Designing a nanobody against NusB

A phenylalanine on a helix of NusB, the bacterial transcription antitermination protein, lies amid the site considered here, with leucines, a glutamine and several acidic side chains around it. The binder is a nanobody, numbered sequentially along its chain. All structures and effects on binding below come from prediction, and none from a laboratory measurement.

Target sequence: MADDNQSGGQTASKGKAKKDRGLTFRARTTARLGAVQVLYQLMMNPDRQVEAAVRDFLEQPPPVDPDAEQDATLVPPATELLSKIVRGVHAGSEDLDSMIDGQVTGPWNAERIEPLLRCLLRAGAYELLNHSQFDSSLLIKEYMTVTDGFFSEKEPKLVNAVMDRLAKQLRG

Starting nanobody: QVQLVESGGGLVQPRGSLRLSCAASGFTVSNYNMSWYRQAPGKEREMVSTIFRKYGFRNYSDSVKGRFTISRDNAKNTVYLHMNSLKPEDTAVYYCNAETSSEDPWGQGTQVTVSS

At the start, the binder relies mostly on its CDR2 loop. Its Phe52 lies against target Gln37, Tyr40, Leu116 and that phenylalanine, Phe150. Binder Tyr55 and Phe57 both touch target Leu33 and Leu74, while binder Arg53 and Lys54 form salt bridges with target Asp148. Each mutant is compared with the reference, meaning the best design so far, and swaps always refer to the binder.

The first mutant combines F52T and R58A in CDR2, and the modelled interface improves greatly. Thr52 keeps only the Phe150 contact, and Ala58 retains the backbone hydrogen bond to target Gln37, which needs no arginine side chain. Binder Phe57 now reaches target Pro63 and Phe150, and binder Asn31 gains a backbone hydrogen bond to target Ser152. Removing bulk may let the loop settle better, though neither swap can be credited alone. Both are carried forward in the new reference.

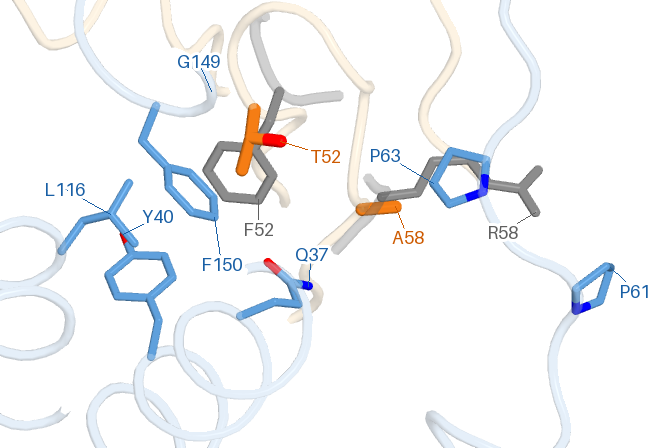
F52T and R58A near target Gln37, Tyr40 and Phe150, with old side chains in gray, new ones in orange and target residues in blue. These views use one predicted model apiece and draw its polar contacts as dashes; only those that persist from model to model count as bonds in the text.

F57P brings a large predicted loss. The binder's phenylalanine lay against target Leu33, Gln37, Phe57, Pro63, Leu74 and Phe150, a mostly nonpolar patch. With proline the pose shifts, position 57 meets Tyr40, Leu116 and Phe150, and binder Asn31 and Asn33 lose their hydrogen bonds. Proline probably covers too little of the patch, and it also constrains the backbone.

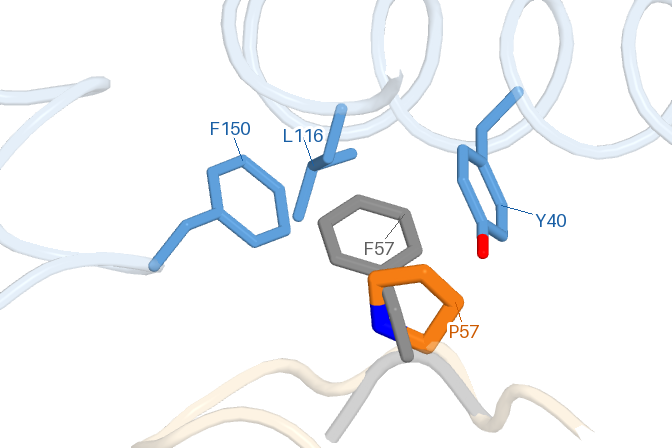
F57P with target Tyr40, Leu116 and Phe150, the old binder laid onto the new pose.

With Y55T, the modelled interface deteriorates sharply. Tyr55 touched target Leu33, Leu74 and Gly149, whereas threonine reaches only Leu33. The short, branched side chain seems unable to span the surface that the ring covered.

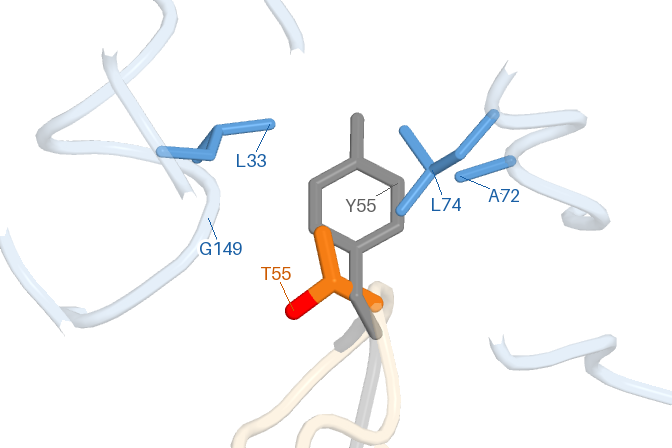
Y55T beside target Leu33, Leu74 and Gly149.

Y55E also gives a large predicted loss, and the binder can no longer be placed reliably. Glutamate replaces a ring that lay on the target's leucines with a charge, which is probably costly to shield from water there.

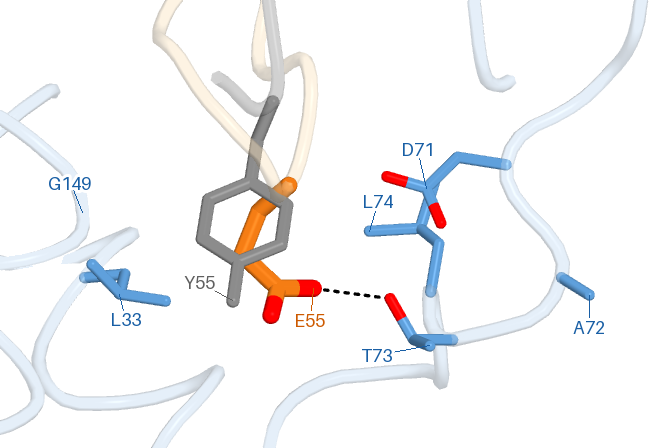
Y55E with target Leu33, Asp71, Leu74 and Gly149.

Pairing Y32N in CDR1 with N59H in CDR2 makes the modelled interface much worse. Asn32 loses the tyrosine's hydrogen bond to target Glu153 and finds no lasting partner. His59 touches target Tyr40, Gln41 and Met44 but gives up the asparagine's hydrogen bond to Gln37. The bond from binder Asn31 to target Ser152 goes too. Either swap could be responsible.

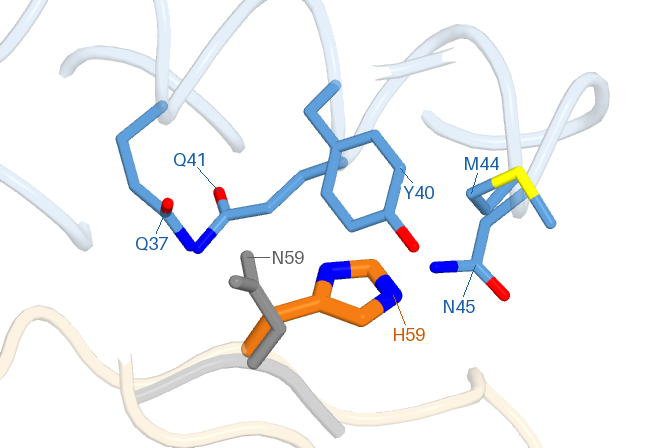
N59H among target Gln37, Tyr40, Gln41 and Met44.

F57W yields a clear predicted gain. Tryptophan touches the same target residues as phenylalanine did, so its broader ring system presumably covers them more fully. Binder Tyr55 also picks up target Pro63, and binder Tyr32 rests against target Glu153, although Ala58 loses its backbone bond to Gln37. Trp57 joins Thr52 and Ala58 in the reference.

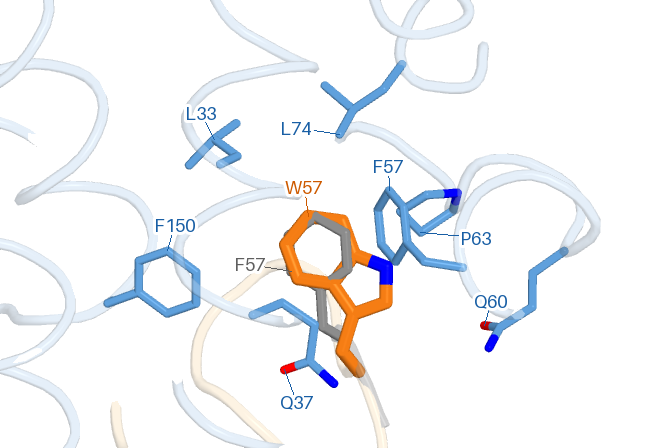
F57W against target Leu33, Gln37, Phe57, Pro63, Leu74 and Phe150.

Under W57G, the modelled interface deteriorates badly. Glycine offers only a backbone hydrogen bond to target Gln37 in place of the tryptophan's packing. The pose shifts, and binder Asn31 and Tyr32 let go of target Ser152 and Glu153. New hydrogen bonds, including one from binder Asn33 to target Tyr40, apparently cannot replace the ring.

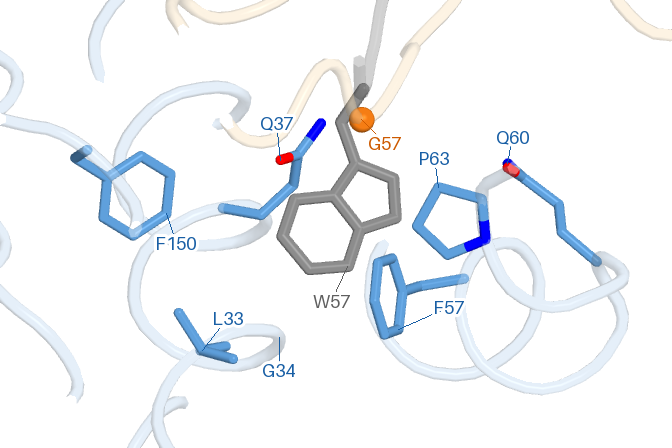
W57G with target Leu33, Gln37, Phe57, Pro63 and Phe150.

The predicted loss from Y55D is large, and no dependable pose emerges. In the current reference, Tyr55 lies against target Leu33, Pro63, Asp65, Pro66, Leu74 and Gly149. Aspartate is probably too short for this surface, and its charge may be repelled by Asp65.

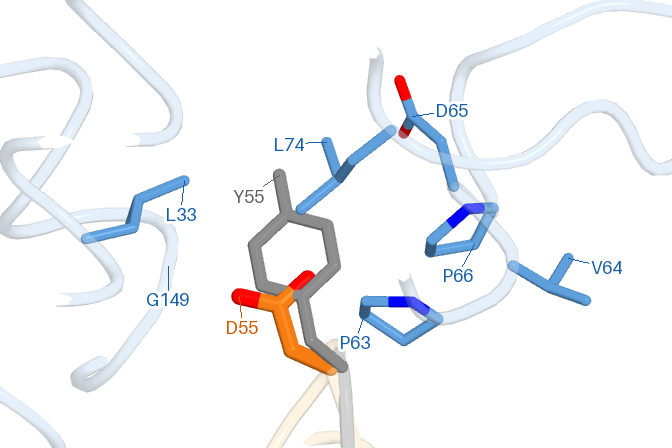
Y55D laid onto the earlier design's pose, with target Leu33, Pro63, Asp65, Pro66 and Leu74.

Y32F together with W57R produces a steep predicted loss, leaving the binder's position uncertain. Phe32 lacks the hydroxyl for bonding to target Glu153, and Arg57 brings a charge to the nonpolar patch. The earlier results at position 57 make the arginine the likelier cause, but the pair does not prove it.

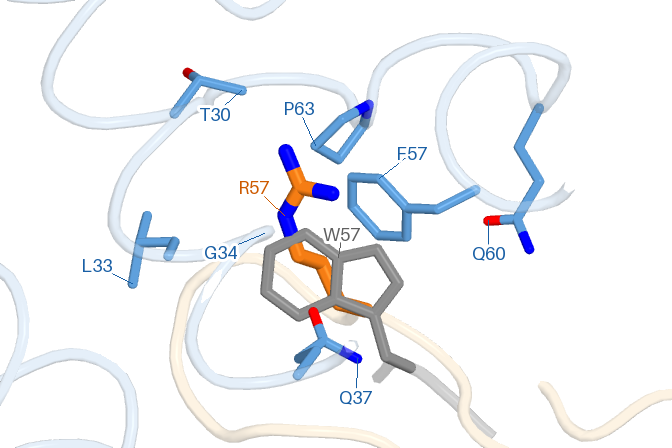
W57R near target Leu33, Gln37, Phe57 and Pro63.

The modelled interface suffers heavily when T50F is combined with Y55V, again without a trustworthy pose. Phenylalanine may crowd target Tyr40, which Thr50 touched, while valine lacks the reach of Tyr55. The result with threonine at 55 suggests that valine could be enough to explain this, so T50F cannot be judged.

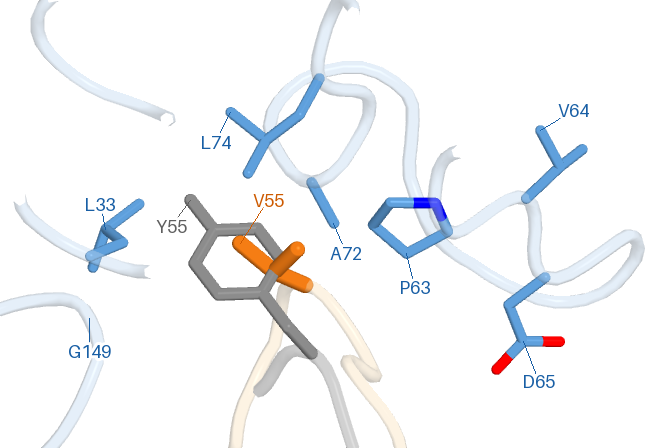
Y55V beside target Leu33, Pro63, Asp65 and Leu74.

K54R with Y55R is a large predicted loss, and the binder has no settled placement. Position 54 keeps the positive charge that paired with target Asp67 and Asp148, while position 55 trades its ring for a flexible, charged chain. The second change looks more disruptive, though this mutant cannot separate them.

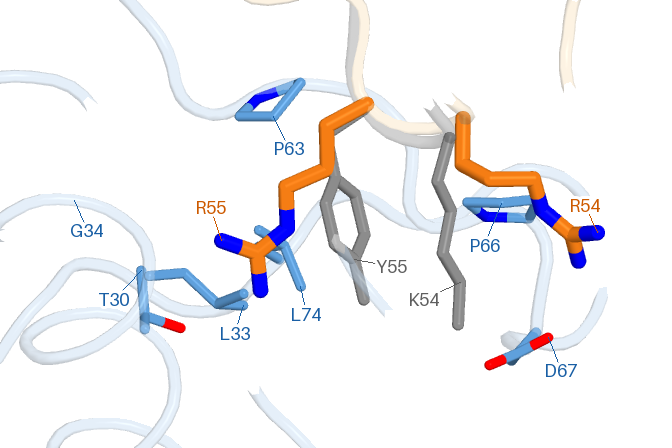
Y55R and K54R laid onto the earlier design's pose, with target Leu33, Pro63, Pro66, Asp67 and Leu74.

E99N, in CDR3, leaves the modelled interface about level. Glu99 sat near the like charge of target Glu114, and neutral asparagine simply rests against that residue. Meanwhile, binder Tyr55 and Trp57 lose touch with target Pro63 and pick up other neighbours. The repulsion may be mild, or its relief offset by these shifts. The reference keeps Glu99.

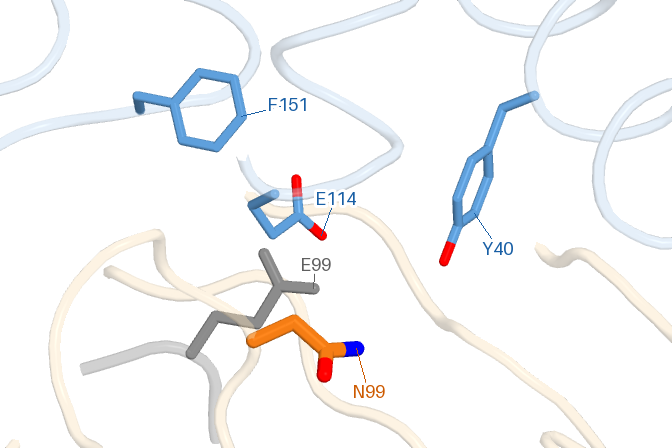
E99N with target Tyr40, Glu114 and Phe151.

Y32Q and T52V together bring neither a predicted gain nor a loss. Glutamine preserves the hydrogen bond to target Glu153 without the ring's packing. Valine, similar in shape to threonine, still touches target Phe150, which suggests that the hydroxyl at 52 is dispensable. Neither swap is kept.

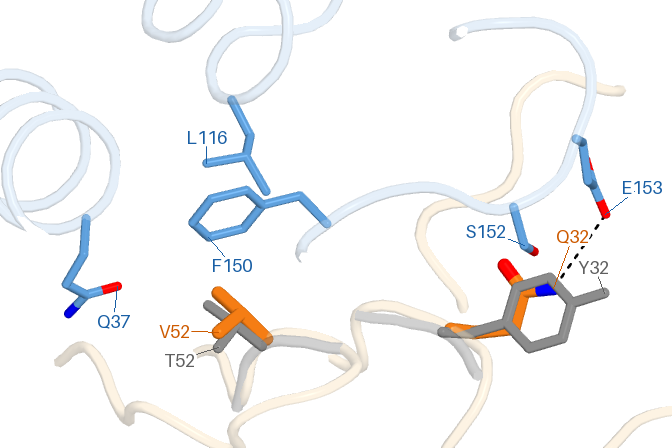
Y32Q and T52V with target Phe150, Ser152 and Glu153.

After Y55F, the modelled interface is essentially unchanged. Phenylalanine keeps the tyrosine's contacts with target Leu33, Pro63, Asp65, Pro66 and Leu74, dropping only Gly149. Set beside the small and charged replacements, this points to the aromatic ring as the useful part. Tyr55 stays in the reference.

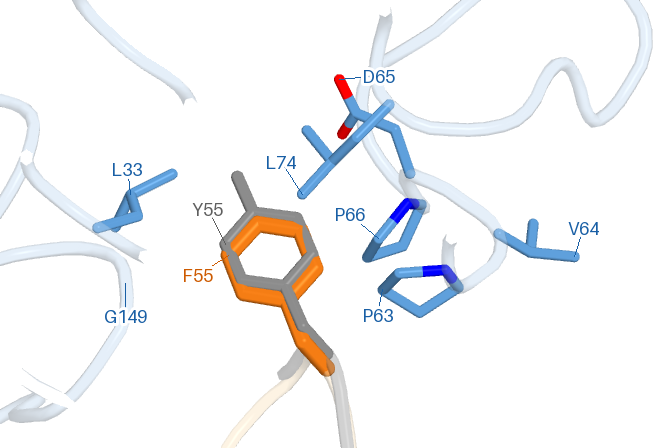
Y55F against target Leu33, Pro63, Asp65, Pro66 and Leu74.

Y32H makes little predicted difference and is not adopted. Histidine only grazes target Glu153, where tyrosine both packed and hydrogen bonded, so that bond appears optional. This shifts suspicion in the Y32N and N59H pair toward His59, although Asn32 has not been tested alone.

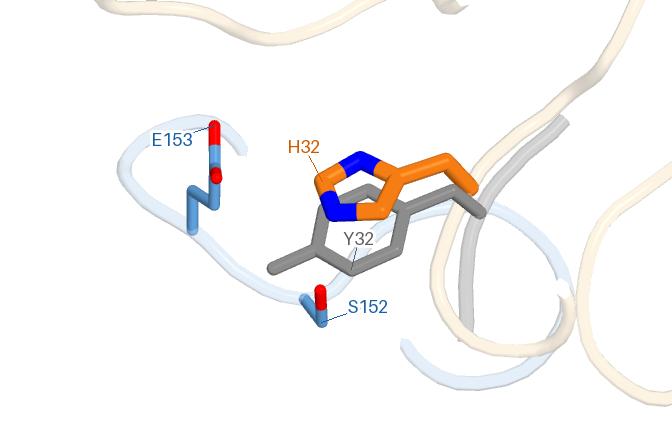
Y32H near target Ser152 and Glu153.

With K54R by itself, the modelled interface holds steady. Arginine keeps the lysine's salt bridges to target Asp67 and Asp148 and adds one to Asp65, for no net benefit, so Lys54 remains. Either positive side chain seems to suit these aspartates, which implicates Y55R in the earlier double mutant.

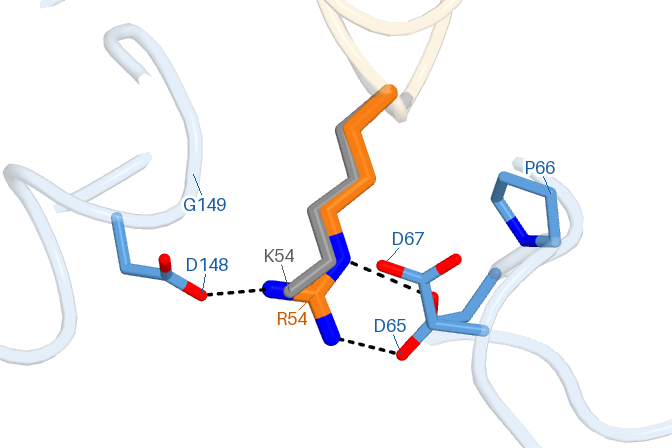
K54R among target Asp65, Pro66, Asp67 and Asp148.

Combining R53E with A58L causes a large predicted loss, and no reliable pose is found. Arg53 bonded to both the side chain and backbone of target Asp148 and lay along Phe150, Phe151 and Ser152. Ala58 merely brushed target Gln37. Reversing the charge beside Asp148 is the more plausible cause, though the bulk of leucine may contribute.

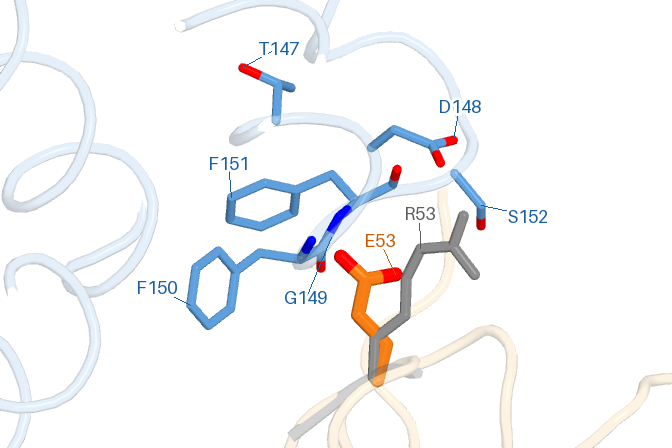
R53E laid onto the earlier design's pose, with target Asp148, Phe150, Phe151 and Ser152.

The best design overall carries F52T, F57W and R58A. Its modelled interface is greatly improved over the start and is predicted with confidence.

Final nanobody: QVQLVESGGGLVQPRGSLRLSCAASGFTVSNYNMSWYRQAPGKEREMVSTITRKYGWANYSDSVKGRFTISRDNAKNTVYLHMNSLKPEDTAVYYCNAETSSEDPWGQGTQVTVSS

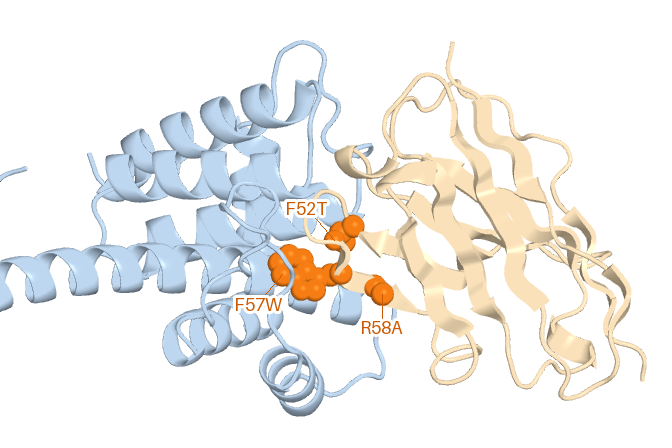
The whole final complex, with the target in pale blue, the binder in pale orange and side chains that differ from the start as orange spheres.

For this target, the predictions favor aromatic side chains at binder positions 55 and 57, covering the surface around target Leu33, Pro63 and Leu74. Tryptophan does best at 57, where it also meets target Phe57 and Phe150, and tyrosine or phenylalanine serves at 55. They also favor compact residues at 52 and 58, on the evidence of a joint change. Positive charge suits the target's aspartates, with lysine or arginine at 54 and probably arginine at 53. Binder positions 32 and 99 show more tolerance, while Asn59, bonded to target Gln37, is sensibly left alone. The changes to avoid are small or charged side chains at 55, proline, glycine and probably arginine at 57, and probably an acid at 53.